The target was the sporulation domain-containing protein from Thauera phenylacetica.

Target sequence: MQAPPPAVPAQQAPAPVVEASLQPAPAAPPAPPRNERIYLQVGSFENPSEADNLKARLALSGIQASAQRAQLPDGRVVHRVRVGPFAKPEDMNPMRARLSDAGFNASVSRNQ

Starting nanobody, numbered sequentially along the chain: QVQLVESGGGLVQAGGSLRLSCAASGSISSDDIMGWYRQAPGKERELVAAINYGGRTYYADSVKGRFTISRDNAKNTVYLQMNSLKPEDTAVYYCNFFRFKGRSRSGPTEQYWGKGTPVTVSS

Folding the sequences together gives this model.
């Protein structure tokens, strides 16, 4: 959890979480096996602050995303802003439509 | 076309609280987003919290659980309640308004800034 806002009738500071993780920390409910994960990638940035800004824009549209660090073959580090994981395309497709309707561009990505 | 006026900064002891206000004037649409950035000496400006017209919020991890952003749409005013303040929260806090420049929300934004209100948290 998250994330803060589900129950803020007056004012509420606290929160909870979410997640996608490059480190496979177990979560409840369990994420799909790592080699079967599908993501919707909304952006990729060398500057982690730009990834955080896009995460904020997605959150403000009601869409939870994560920034996942990846090292490219040439040694550069990027921060990918992704929504997911999804086990199969039918779980992903409603969110893909929602991202498009909200004005975000996203591409399908497999983990690694 | 958007003018932003911050208030509420000051000196406070660690563990204390402050409430910042930012009143916006000018042409505001329901797609526009207001928030707070901060800049500590020698550091880059960082996003602290943001809120949209409908009241949905975002917080940086460093302030979650301690800071609360809210807005009064009738007054075009956004507030930042800062509790459990730490010396590392010392910064100039800037009210910010941002608007998407193109049709994609994945793309660049146009941003407007207040002049900033300093916050100092002493131990």
């Amino acid at each position: 959890m998250q994330a803060p806002p589900p129950a803020v009738p007056a004012q509420q500071a606290p929160a909870p979480v979410v997640e996608a993780s490059l480190q496979p920390a177990p979560a409840a409910p369990p994420a799909p096996p790592r080699n079967e994960r599908i993501y919707l990638q909304v952006g990729s940035f060398e500057n982690p602050s730009e990834a955080d800004n896009l995460k904020a824009r997605l959150a403000l549209s009601g869409i939870q995303a994560s920034a996942q660090r990846a090292q490219l073959p040439d040694g550069r580090v990027v921060h990918r802003v992704r929504v997911g994981p999804f086990a199969k395309p039918e779980d992903m497709n409603p969110m893909r439509a929602r991202l498009s309707d909200a004005g975000f561009n996203a591409s399908v990505s497999r983990n690694q | 076309q958007v003018q932003l006026v911050e208030s509420g900064g000051g000196l406070v002891q660690a563990g204390g609280s402050l409430r910042l206000s930012c009143a916006a004037s000018g042409s505001i649409s329901s797609d526009d987003i207001m928030g707070w950035y901060r800049q500590a000496p020698g550091k880059e400006r960082e996003l602290v919290a943001a809120i949209n017209y409908g009241g949905r919020t975002y917080y940086a991890d460093s302030v979650k659980g301690r800071f609360t952003i809210s807005r009064d749409n009738a007054k075009n005013t956004v507030y930042l309640q800062m509790n459990s303040l730490k010396p590392e929260d010392t910064a100039v806090y800037y009210c910010n308004f941002f608007r998407f420049k193109g049709r994609s929300r994945s793309g660049p934004t146009e941003q407007y800034w207040g002049k900033g209100t300093p916050v100092t948290v002493s131990s």

All structures and binding outcomes here were computed, and none was measured.

## Variant 1: R56L, R103Q

Binder R56, in CDR2, lay against target L60 and G62, while R103, in CDR3, had no stable partner. R56L and R103Q were modeled together and appeared to leave binding about the same. L56 kept only the L60 contact, suggesting neither arginine was essential. The starting design remained the incumbent.

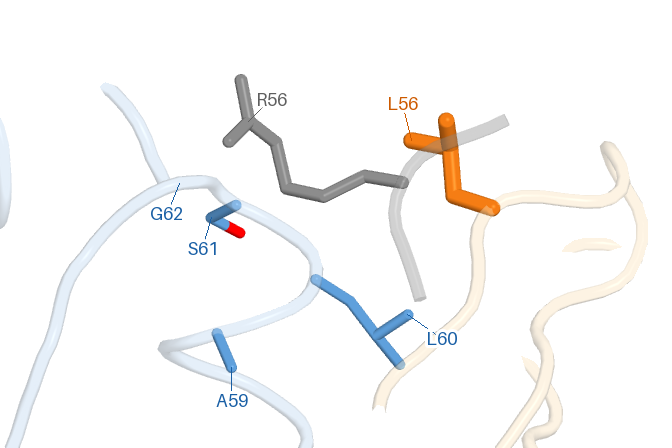
R56L beside target A59, L60, S61 and G62, with the old side chain gray, the new one orange and target residues blue. In every panel, a dashed line is a polar contact in that particular model; some don't hold up in repeat predictions, and the text doesn't count them.

## Variant 2: Y53S

Y53S replaced a CDR2 tyrosine that made no lasting target contact. The swap was predicted to be affinity-neutral and was not kept. Serine made no contact either, so the ring was probably dispensable, although binder S106 gained a hydrogen bond to the target V42 backbone.

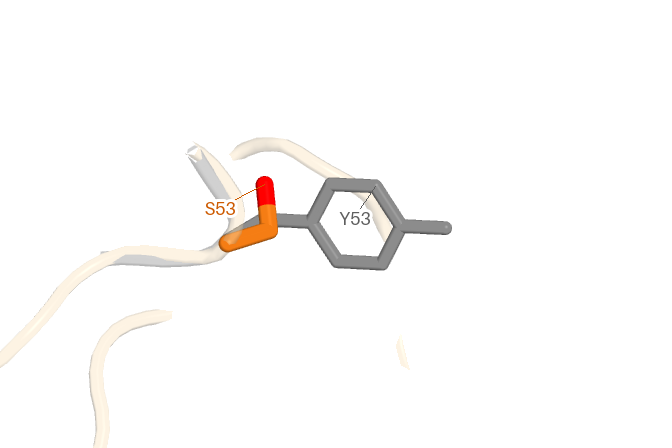
Y53S, with the old binder overlaid on the new pose and no target residue close enough to draw.

## Variant 3: R56G

R56G removed the binder side chain resting on target L60 and G62. It counted as a neutral swap for predicted binding and was set aside. Glycine only grazed L60, while framework Y37 gained contacts with target S49. Position 56 again seemed tolerant.

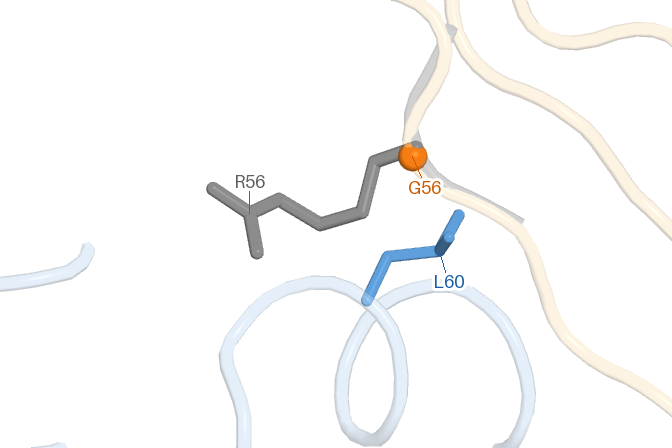
R56G near target L60, with the old binder overlaid on the new pose.

## Variant 4: I33W

I33W enlarged a CDR1 residue that sat against target L60. As modeled, it appeared to impair binding and was dropped. No reliable pose emerged, so contacts could not explain the loss, though the indole may have been too bulky.

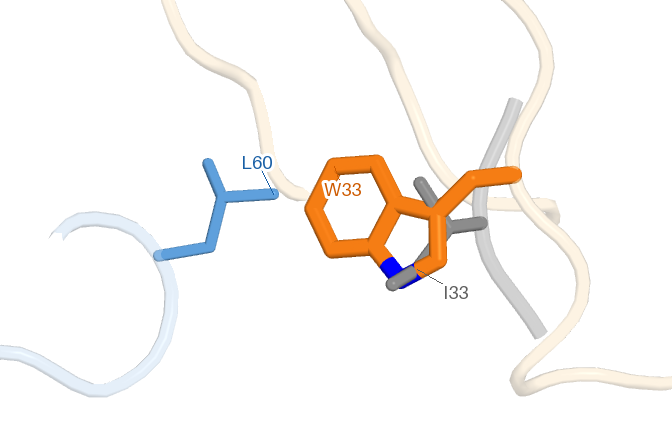
I33W beside target L60.

## Variant 5: F98S, F100D

F98S and F100D replaced two CDR3 phenylalanines that leaned on target R57. The pair was predicted to enhance affinity and became the incumbent.

S98 settled against target N53, and D100 formed a salt bridge with R57. Binder S106 gained a hydrogen bond to the target V42 backbone and binder W113 met target S49, while binder Y37 lost its bond to N53. Smaller side chains probably suited this polar helix face better than two rings, but neither swap was tested alone.

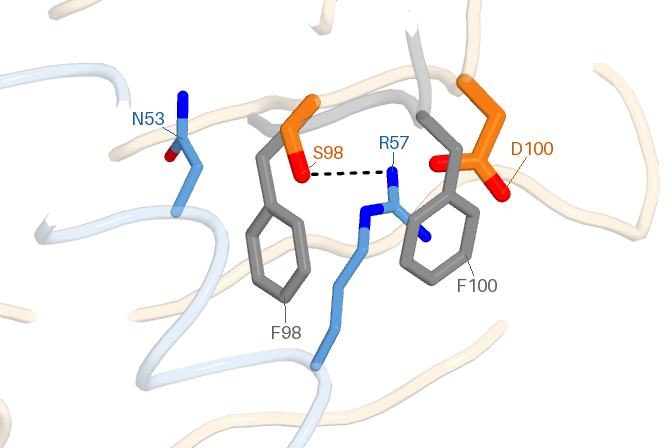
F98S and F100D near target N53 and R57, with the old binder overlaid on the new pose.

## Variant 6: Y58W, S98I

Y58W enlarged a CDR2 residue on target A59, and S98I replaced the serine beside target N53. Together they were a predicted downgrade and were discarded. W58 still met A59, and I98 touched N53 and R57. Binder D100 lost its salt bridge and S106 its packing on target N105, despite gains elsewhere. Crowding at position 98 was plausible, but the tryptophan could also have contributed.

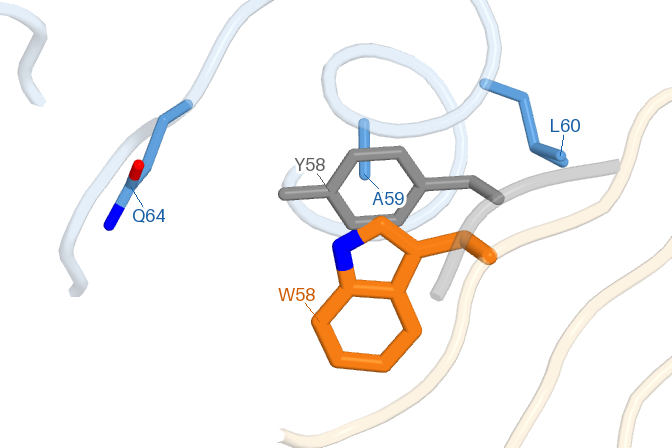
Y58W beside target A59, L60 and Q64.

## Variant 7: S106G, P108K

In CDR3, S106 hydrogen-bonded to the backbones of target V42 and N105, and P108 brushed target E50. Modeling S106G with P108K indicated weaker binding, so the incumbent stayed. The variant could not be placed with confidence. Losing both a hydroxyl and a rigid proline may have loosened the loop.

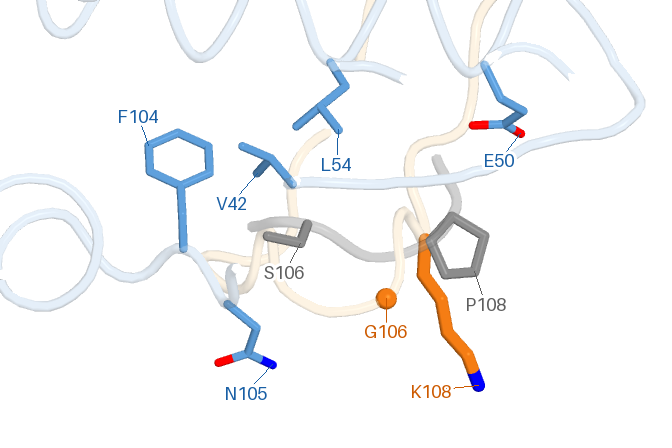
S106G and P108K overlaid on the earlier pose, near target V42, E50, L54, F104 and N105.

## Variant 8: R105Y

R105Y replaced a CDR3 arginine that hydrogen-bonded to target S61 and the A102 backbone, paired backbones with G103, and lay along G103 and F104. The swap reduced predicted affinity and was not kept. Tyrosine retained only the F104 contact, and binder D100 lost its salt bridge. A rigid ring probably could not reproduce arginine's reach and multiple hydrogen-bond donors.

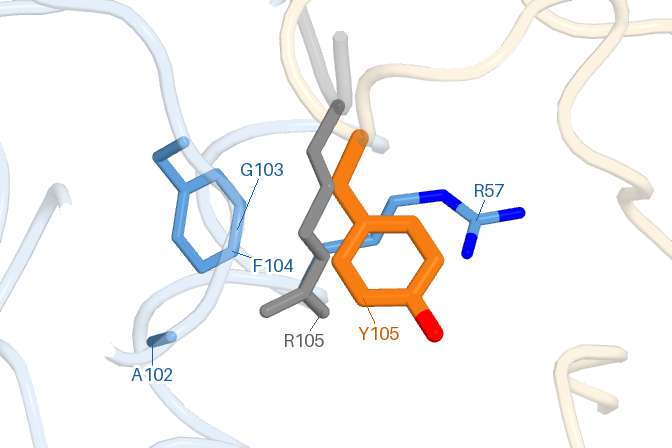
R105Y near target R57, A102, G103 and F104, with the old binder overlaid on the new pose.

## Variant 9: R105Y, T109I

The same R105Y swap was paired with T109I, at a CDR3 threonine whose side chain and backbone both hydrogen-bonded to target E50. This was a large predicted downgrade and was discarded. No trustworthy pose was available to explain it. Since R105Y alone cost less, isoleucine probably added to the damage in this pairing.

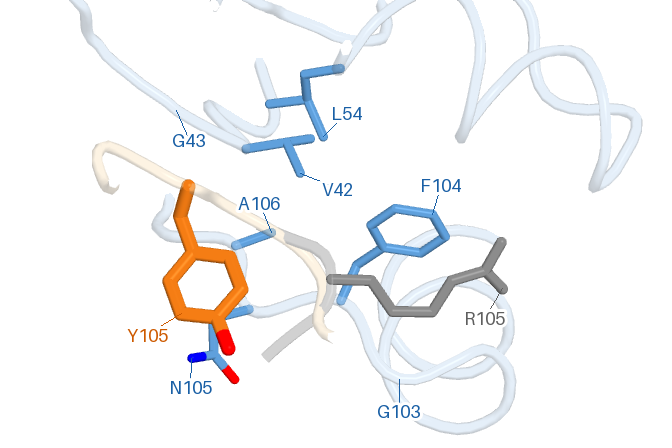
R105Y overlaid on the earlier pose, near target residues including V42, G103, F104 and N105.

## Variant 10: R99L, D100L

In CDR3, R99 skimmed target R57 and D100 formed the salt bridge with it. R99L and D100L, modeled together, appeared to enhance binding, and both entered the incumbent.

L99 remained marginal, L100 rested against R57, and the backbone of binder D31 gained a hydrogen bond to R57. The salt bridge was evidently dispensable. Leucine may have suited the aliphatic stem of R57, and removing R99 may have eased charge repulsion, but the effects were not separated.

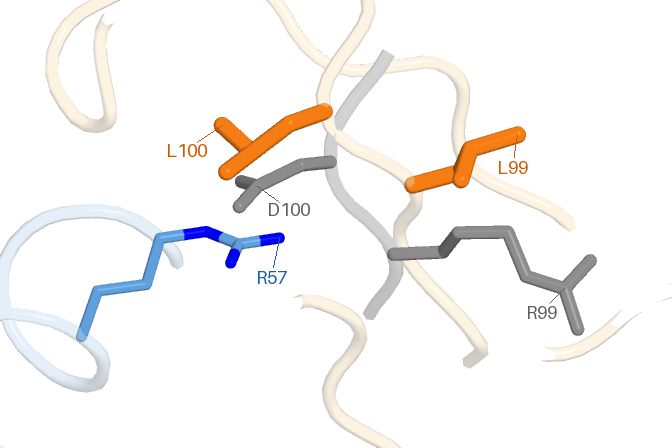
R99L and D100L beside target R57.

## Variant 11: D31Y, S104T

D31Y changed the CDR1 residue whose backbone bonded to target R57, and S104T changed a CDR3 serine bonded to target N105. The pair was computed to be affinity-neutral and was not adopted. Y31 had no steady contact, and T104 only brushed the target loop. Binder S98 lost a hydrogen bond to R57, but a new salt bridge from binder D32 to R57 may have compensated.

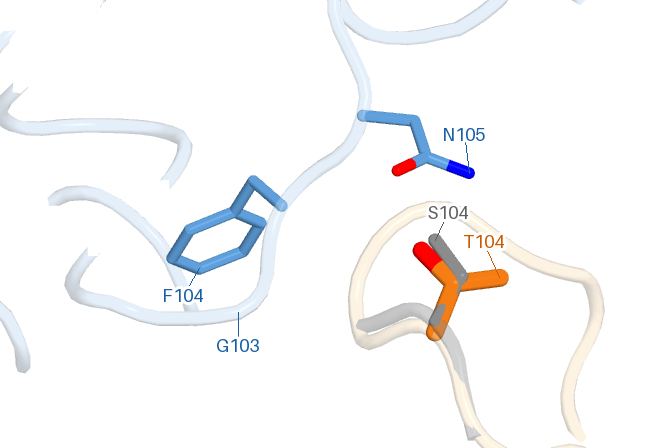
S104T beside target G103, F104 and N105.

## Variant 12: I33L

I33L moved the branch point of a CDR1 side chain that now touched target R57 and L60. It was an upgrade to predicted binding and joined the incumbent. L33 touched only R57, but binder Y37, N52 and Y58 gained packing against target S49, L60 and A56, respectively. Leucine's shape probably let the surrounding surface sit more snugly along the helix.

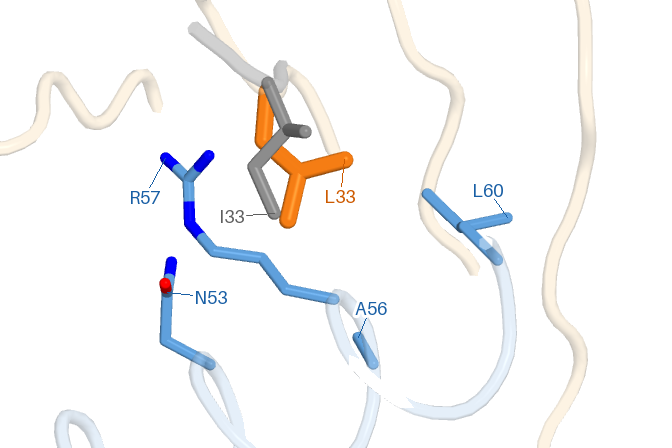
I33L beside target N53, A56, R57 and L60.

## Variant 13: L33V, G107M

L33V shortened the binder leucine on target R57, and G107M added a side chain where CDR3 lightly touched target F45. The modeled pair appeared to impair binding severely and was dropped. V33 reached R57 and L60, whereas M107 found no stable partner. The pose shifted, and framework Y37 and L47 lost contact with target S49 and D52. Either swap could have disturbed the fit.

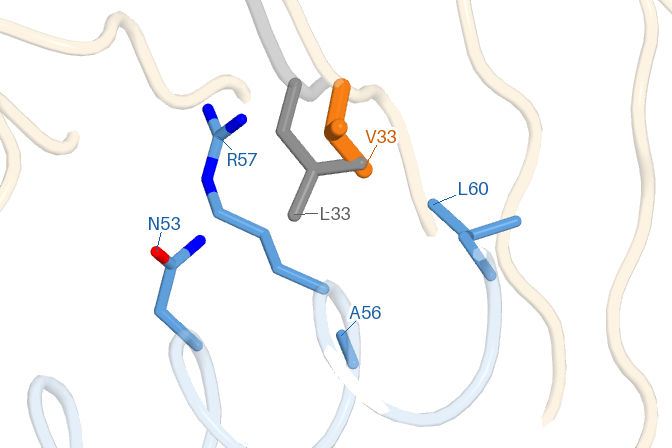
L33V beside target N53, A56, R57 and L60.

## Variant 14: S106G, T109D

S106G removed the binder hydroxyl bonded to target V42 and N105, and T109D replaced the threonine bonded to target E50. Predicted affinity fell sharply, and the incumbent stayed. G106 made only glancing contacts. D109 kept the backbone bond to E50 and engaged target N53 and R57, but brought its negative charge close to E50. Lost anchoring and repulsion may both have mattered.

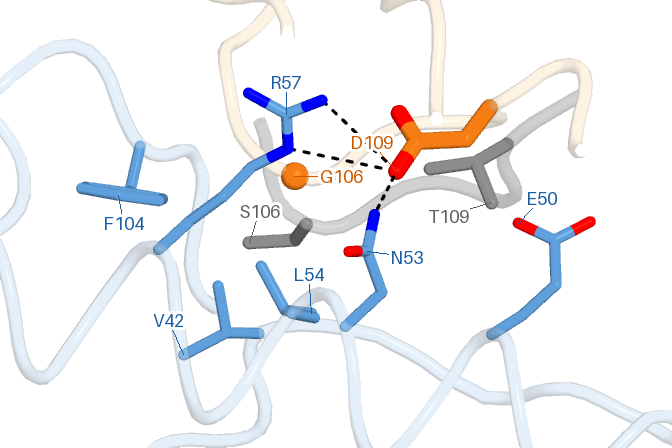
S106G and T109D near target residues including V42, E50, N53 and R57, with the old binder overlaid on the new pose.

## Variant 15: S104N, T109V

S104N and T109V replaced CDR3 residues hydrogen-bonded to target N105 and E50, respectively. The pair was neutral for predicted binding and was not kept. N104 rested on N105, and V109 on target N53. Binder S106 lost its bond to target V42, while the binder L47 backbone gained one to target D52. The E50 hydrogen bonds therefore seemed replaceable, at least with an uncharged residue of threonine's size.

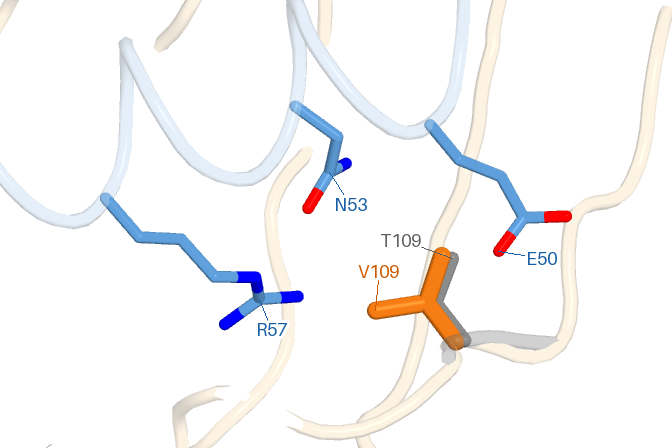
T109V beside target E50, N53 and R57.

## Variant 16: R105V

R105V shortened the binder arginine that bonded to target S61, A102 and G103 while lying near the like-charged R57. As modeled, it appeared to weaken binding and was dropped. Valine still lay against target G103 and F104 but made none of those bonds, and neighboring S106 lost contacts too. Arginine's network apparently outweighed any repulsion.

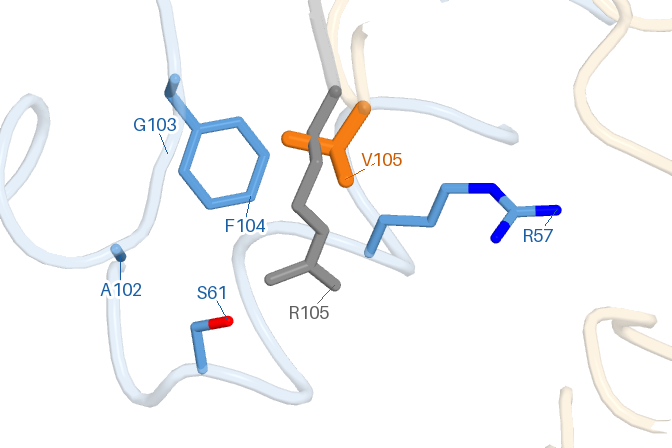
R105V beside target R57, S61, A102, G103 and F104.

## Variant 17: S98F, L100F

S98F and L100F restored the starting phenylalanines where S98 hydrogen-bonded to target N53 and R57 and L100 lay against R57. The change was predicted to reduce affinity greatly and was discarded. F98 pressed on target E50 and N53 without serine's bonds, while F100 stayed on R57. The pose moved, and binder S106 and T109 each lost a hydrogen bond. This supported the inference that two rings were too bulky here.

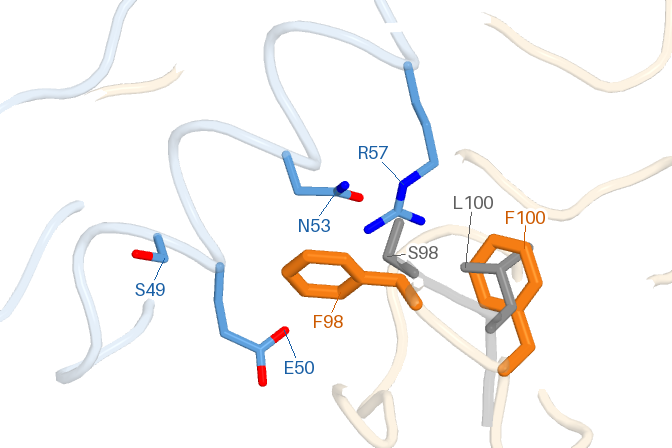
S98F and L100F beside target S49, E50, N53 and R57.

## Variant 18: L33Y, A50G

L33Y enlarged the binder leucine on target R57, and A50G trimmed a CDR2 residue that grazed target A56. The pair amounted to a large predicted downgrade and was not kept. Y33 spread over target N53, A56 and L60, while G50 made no steady contact. The binder shifted and lost framework contacts with target S49 and D52. As with I33W, aromatic bulk was a likely cause, though A50G was not isolated.

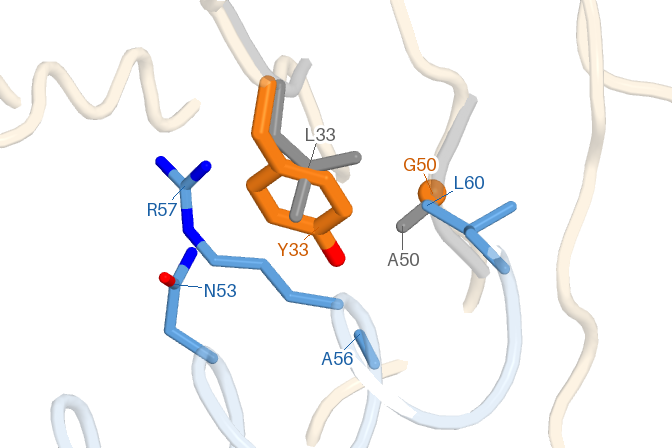
L33Y and A50G beside target N53, A56, R57 and L60.

## The final design

Variant 12 was the best overall, carrying I33L, F98S, R99L and F100L relative to the start. It was predicted to bind far better than the starting nanobody, with moderate confidence in the interface.

Final sequence: QVQLVESGGGLVQAGGSLRLSCAASGSISSDDLMGWYRQAPGKERELVAAINYGGRTYYADSVKGRFTISRDNAKNTVYLQMNSLKPEDTAVYYCNFSLLKGRSRSGPTEQYWGKGTPVTVSS

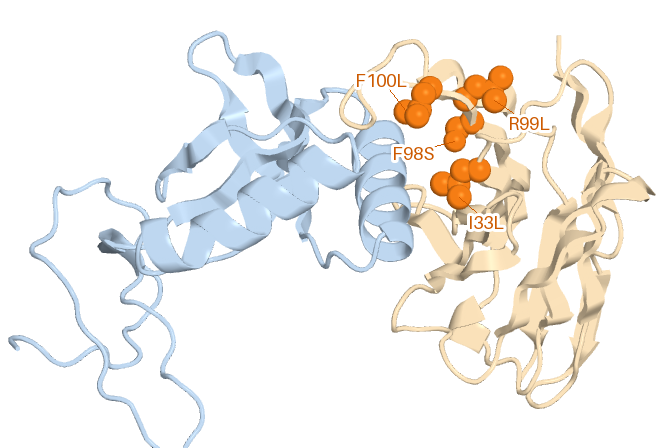
The final complex, with the target pale blue, the binder pale orange and side chains that differ from the start as orange spheres.

## What the predictions favored

The predictions favored a binder that gripped both the target helix around N53 and R57 and the target loop from G103 to N105. At the helix, they preferred leucine at binder positions 33 and 100 and a small hydrogen-bonding serine at 98, although 98, 99 and 100 changed only in paired swaps. Target R57 did not require an acidic partner. Binder Y37, L47, N52, Y58 and W113 supplied the surrounding packing.

At the loop, they favored the long, hydrogen-bonding binder R105 and probably the hydroxyl of S106. Binder positions 31, 53, 56, 103 and 104 tolerated the swaps tried.

The changes to avoid were aromatic bulk at 33, paired phenylalanines at 98 and 100, and replacement of R105. Glycine at 106, methionine at 107, and isoleucine or aspartate at 109 also looked unfavorable, though each was seen only alongside another swap.